# Fitting an antibody to a charged helical face

The target, a tetratricopeptide repeat-containing protein from Halovenus, posed an awkward chemical problem. Its helical site mixed arginines, histidines and glutamates with a few nonpolar side chains, and covering charged groups costs them their contact with water. An antibody Fv had to repay that cost.

Target: MSHDSPPDVTAVLGQLLSAGQQAAEDGDTETALSTVESAERVISNKVPNEHERKRLLHGCQRVRAHLGPDGTGDGAVAAEYLAAMERQVGEE

Starting Fv: VH: EVQLLESGGGLVQPGGSLRLSCAASGFTFSDYRMYWVRQAPGKGLEWVSSISYDGGNTYYADSVKGRFTISRDNSKNTLYLQMNSLRAEDTAVYYCARTGRGPFYDGFEYWGQGTLVTVSS VL: DIQMTQSPSSLSASVGDRVTITCRASQSVYSFLNWYQQKPGKAPKLLIYAADDLQSGVPSRFSGSGSGTDFTLTISSLQPEDFATYYCQQNDIVSITFGQGTKLEIK

All structures and outcomes here were computed, and none came from an assay. Residues are numbered sequentially along each chain, not by an antibody convention. Each mutant was built from and compared with the current lead, initially the starting Fv.

## The rim and centre of the helical face

Following heavy-chain S30H and light-chain Y49L, the complex was predicted to be less stable. The serine had only grazed target R87, whereas the tyrosine had hydrogen-bonded to target R55. Neither replacement held a steady contact. Losing the tyrosine hydroxyl plausibly mattered, although light-chain D53 shifted its salt bridge from target K54 to R55.

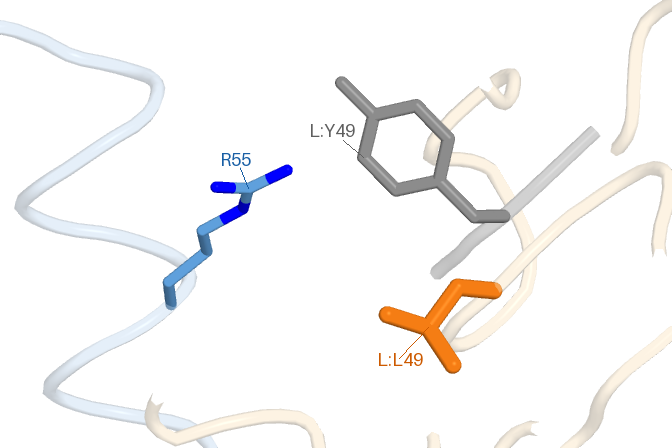
Light-chain Y49L beside target R55, with the old side chain gray, the new one orange and the target blue. Only one of the repeated predictions is pictured each time, with dashes for its possible hydrogen bonds; the discussion ignores those that don't recur across predictions.

Think of heavy-chain F104N with light-chain Y30L as a large downgrade to predicted binding. The phenylalanine had rested against target R55, G59, A84, M85 and Q88, and the tyrosine against Q61 and A65. The mutant could not be placed reliably, so lost aromatic packing was only an inferred cause.

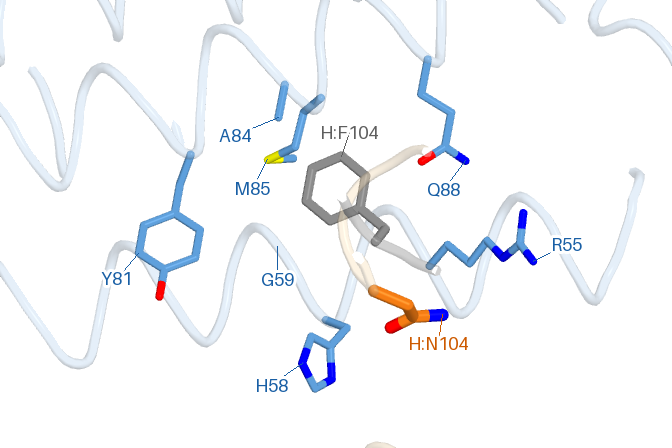
Heavy-chain F104N among target R55, G59, A84, M85 and Q88.

In the mutant with heavy-chain Y59D and light-chain I93V, predicted recognition was far poorer. The tyrosine had hydrogen-bonded to target E80, and the isoleucine had covered V77, E80 and Y81. No dependable structure emerged, but aspartate could have repelled E80, and valine offered less packing surface.

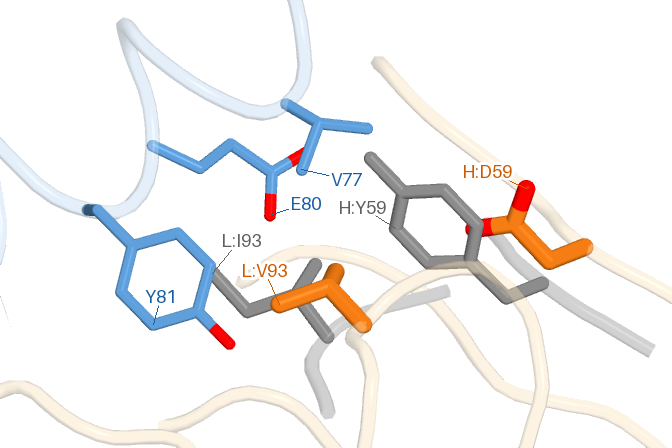
Heavy-chain Y59D and light-chain I93V near target V77, E80 and Y81.

With light-chain Y30H and D92E, modelled engagement waned sharply. The tyrosine had touched target Q61 and A65, while the aspartate had salt-bridged to R62 and hydrogen-bonded to H66 and Y81. Glutamate kept the charge but may have been too long for that network; the new contacts remained uncertain.

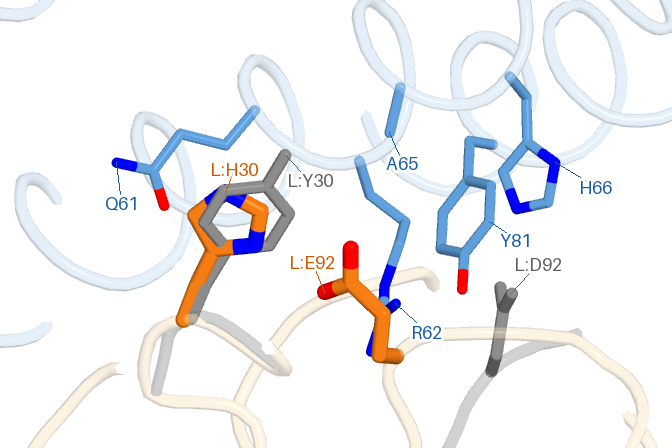
Light-chain Y30H and D92E, overlaid on the earlier pose, near target Q61, R62, H66 and Y81.

The binder with heavy-chain Y32N and light-chain S31N was a much weaker predicted hit than the current lead. The tyrosine had lacked a steady target contact, and the serine had leaned on target H58. With no trustworthy placement for the mutant, the contacts left this loss unexplained.

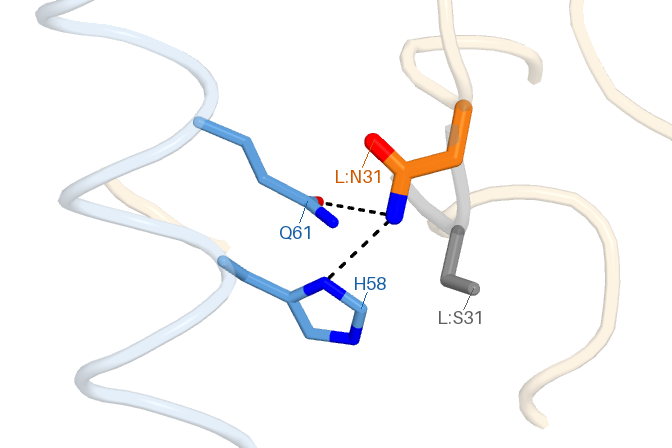
Light-chain S31N beside target H58 and Q61.

## CDR-H3 and the surrounding loops

According to the model, heavy-chain R101H with light-chain F32W likely had little effect on binding. Histidine gave up the arginine's salt bridge to target E91. Tryptophan stayed on target R62 and exchanged H58 for Q61 and A65. Gains and losses may have cancelled, and the starting Fv remained the current lead.

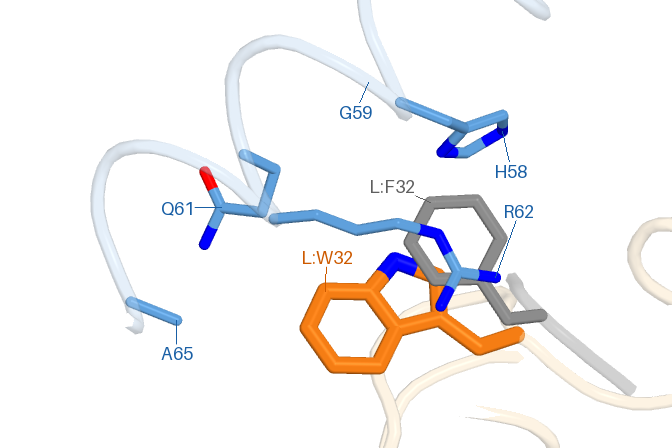
Light-chain F32W near target H58, Q61, R62 and A65.

Following heavy-chain R101H and P103D, the computed complex was more stable. Histidine abandoned target E91 to pack against and hydrogen-bond to R55. Aspartate kept the proline's contact with target A84 and added a salt bridge to R87. That charge pairing was a plausible contributor, though never tested alone. Both mutations entered the current lead.

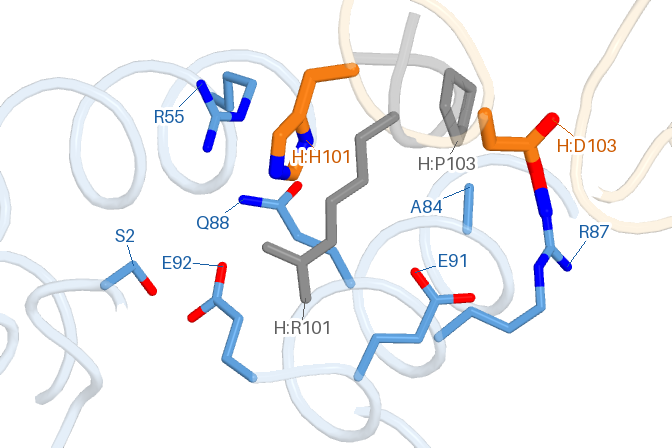
Heavy-chain R101H and P103D near target R55, A84, R87 and E91.

Think of heavy-chain Y105P with light-chain F32W as an upgrade to predicted binding. The tyrosine had contacted target R55 and H58, whereas proline settled against Y81. Tryptophan retained target H58 and R62 but not Q61. Proline restricts backbone motion and stacks well on aromatic rings, which may have helped. Both mutations were carried forward.

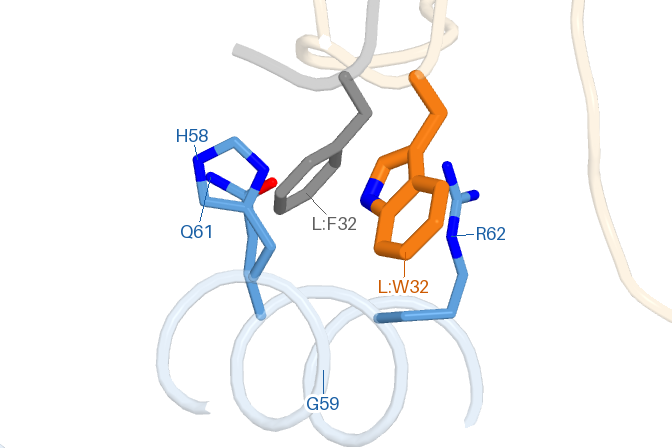
Light-chain F32W beside target H58, Q61 and R62.

In the mutant with heavy-chain Y53R and light-chain I93Y, predicted recognition was intact. Arginine still packed against target R87, though it brought like charges together. The new tyrosine reproduced the isoleucine's packing on target V77, E80 and Y81 and its backbone hydrogen bond, suggesting room for a larger residue. Neither mutation was kept.

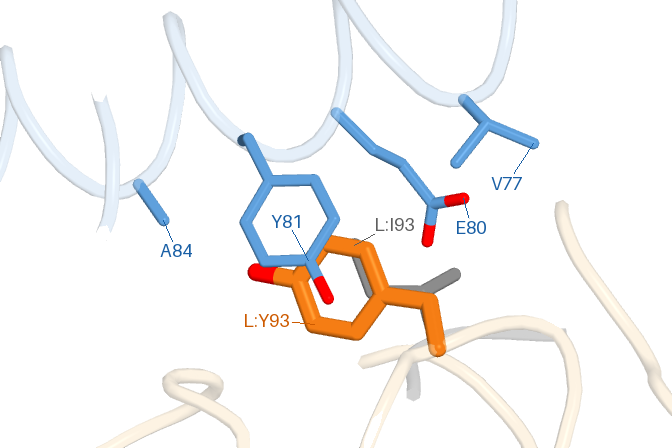
Light-chain I93Y beside target V77, E80 and Y81.

With heavy-chain F104D and light-chain Y30K, computed engagement fell steeply. Aspartate merely brushed target R55 and Q88, giving up the ring's packing on R55, G59, A84 and M85. Lysine lost target Q61 and scarcely reached A65. Charged groups seemed poor substitutes for these broad aromatic surfaces.

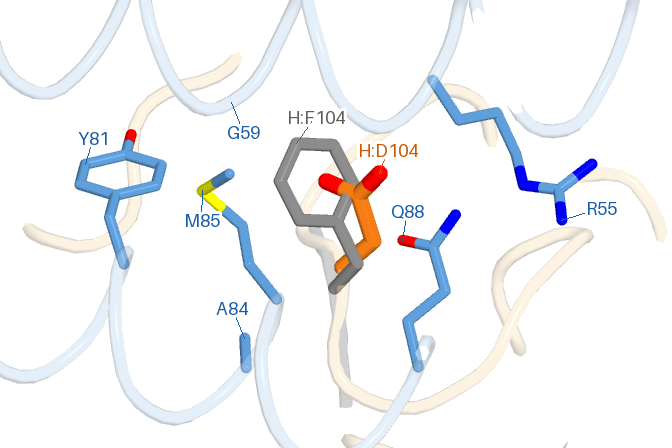
Heavy-chain F104D among target R55, G59, A84, M85 and Q88.

The binder with heavy-chain T99G and F104Y was a stronger predicted hit than the current lead, and replaced it. Tyrosine preserved the phenylalanine's packing, added target Y81 and Q88, and hydrogen-bonded to H58 and the backbone of R55 and G59. Heavy-chain D106 also gained a salt bridge to target R55. Neither threonine nor glycine steadily touched the target, but glycine could have let the loop adjust, so credit belonged to the pair.

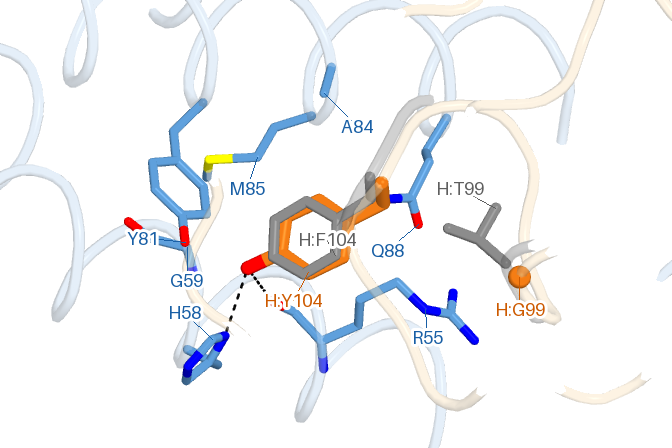
Heavy-chain T99G and F104Y with target R55, H58, G59 and Y81.

From what the model said, heavy-chain Y53H with P105D likely diminished binding greatly. Histidine stayed against target R87 and added a hydrogen bond, but aspartate lost the proline's contact with Y81. Heavy-chain Y104 also lost its hydrogen bonds to target H58 and G59, suggesting that proline had helped position its neighbour.

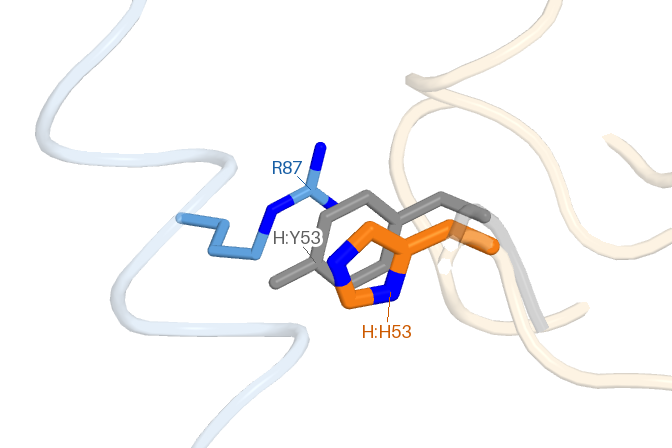
Heavy-chain Y53H beside target R87.

Following heavy-chain D31E and Y104D, the modelled complex was less stable. The first mutation removed a close approach between like charges at target E91. The second reduced the tyrosine's whole network to packing on target Q88, which probably outweighed any electrostatic relief.

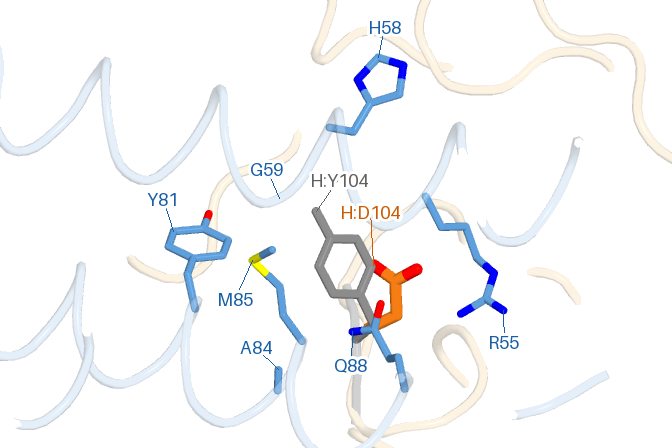
Heavy-chain Y104D among target R55, H58, M85 and Q88.

Think of heavy-chain D103Y with Y104R as a severe downgrade to expected binding. The new tyrosine touched target A84 and Q88 but forfeited the salt bridge to R87. Arginine retained only the packing on target R55, setting one positive charge beside another. Both changes plausibly worsened the charge match.

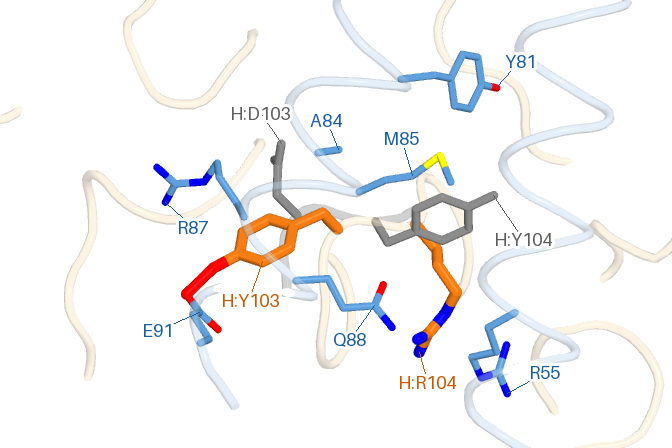
Heavy-chain D103Y and Y104R near target R55, A84, R87 and Q88.

## Around target Q61, R62 and E80

In the mutant with heavy-chain Y59V and light-chain D92P, predicted recognition was far poorer. Valine lost the tyrosine's hold on target E80. Proline only skimmed target R62 and Y81, without the aspartate's salt bridge or hydrogen bonds. These nonpolar side chains apparently left polar target groups short of partners.

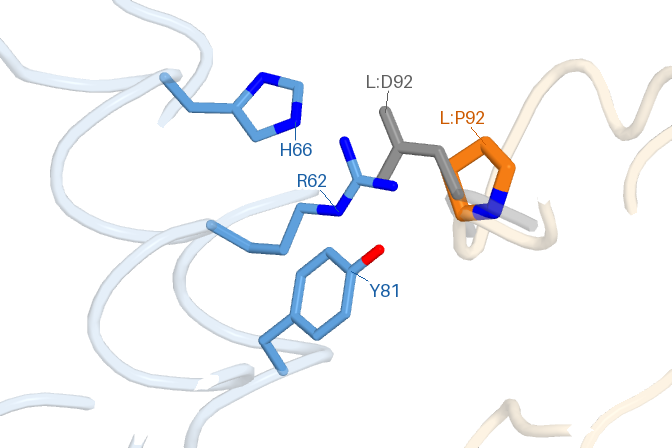
Light-chain D92P beside target R62, H66 and Y81.

With heavy-chain P105A and light-chain Y30E, modelled engagement waned greatly. Alanine lost target Y81, and glutamate hardly reached Q61, where the tyrosine had packed. Heavy-chain Y104 again shed its bonds to target H58 and G59, consistent with a shaping role for the proline.

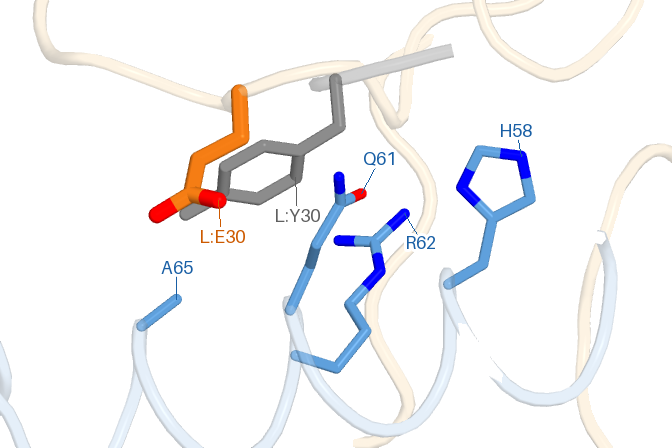
Light-chain Y30E near target Q61 and A65.

The binder with heavy-chain N57G and Y59F was a weaker predicted hit than the current lead. Both original residues had packed against and hydrogen-bonded to target E80. Glycine made only glancing contact, while phenylalanine kept the packing without the bond. The carboxylate therefore seemed to favor hydrogen-bond donors.

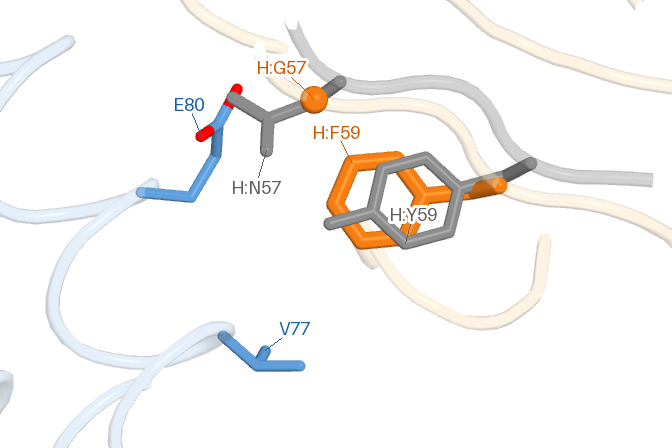
Heavy-chain N57G and Y59F near target V77 and E80.

By the model's account, heavy-chain Y104F with light-chain N91T likely left binding about the same. Phenylalanine lost the tyrosine's hydrogen bonds but still covered target R55, G59 and M85, and threonine preserved a backbone hydrogen bond to R62. The ring may have mattered more than its hydroxyl, although new light-chain contacts with target H58 and R62 could have compensated. The current lead stayed unchanged.

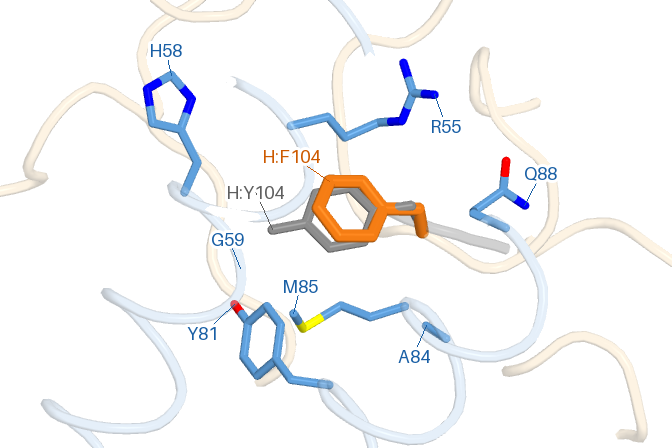
Heavy-chain Y104F among target R55, H58, G59 and M85.

## The whole interface

The best design carried heavy-chain T99G, R101H, P103D, F104Y and Y105P, plus light-chain F32W. It was predicted to bind far better than the starting Fv, and its interface was modelled with confidence.

Final Fv: VH: EVQLLESGGGLVQPGGSLRLSCAASGFTFSDYRMYWVRQAPGKGLEWVSSISYDGGNTYYADSVKGRFTISRDNSKNTLYLQMNSLRAEDTAVYYCARGGHGDYPDGFEYWGQGTLVTVSS VL: DIQMTQSPSSLSASVGDRVTITCRASQSVYSWLNWYQQKPGKAPKLLIYAADDLQSGVPSRFSGSGSGTDFTLTISSLQPEDFATYYCQQNDIVSITFGQGTKLEIK

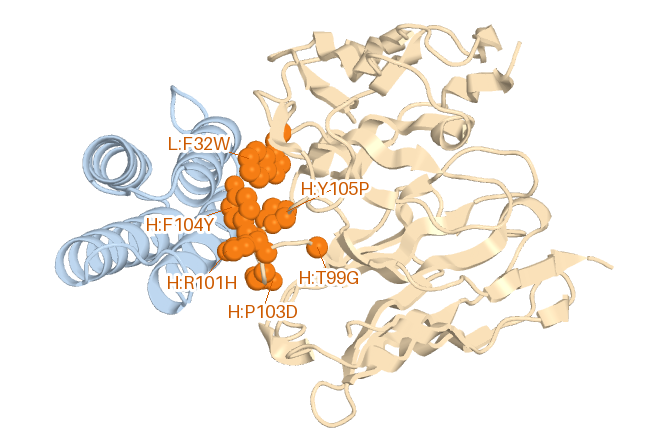
The final complex, with the target pale blue, the binder pale orange and the changed side chains as orange spheres.

Because mutations came in pairs, the preferences of single positions remained inferences. The predictions favored tyrosine or phenylalanine at heavy-chain 104, lying across target R55, G59 and M85. Beside it they favored heavy-chain H101 against target R55, D103 paired with target R87, and P105 against target Y81.

Around that centre, they favored hydrogen-bond donors at heavy-chain 57 and 59 for target E80, and aspartate at light-chain 92 for target R62, H66 and Y81. The light chain's packing was best served by tyrosine at 30, an aromatic residue at 32, and isoleucine or tyrosine at 93.

The predictions disfavored small polar or charged residues at heavy-chain 104, removing the donors around target E80, and every tested replacement of light-chain Y30 or D92, even the glutamate that preserved the aspartate's charge.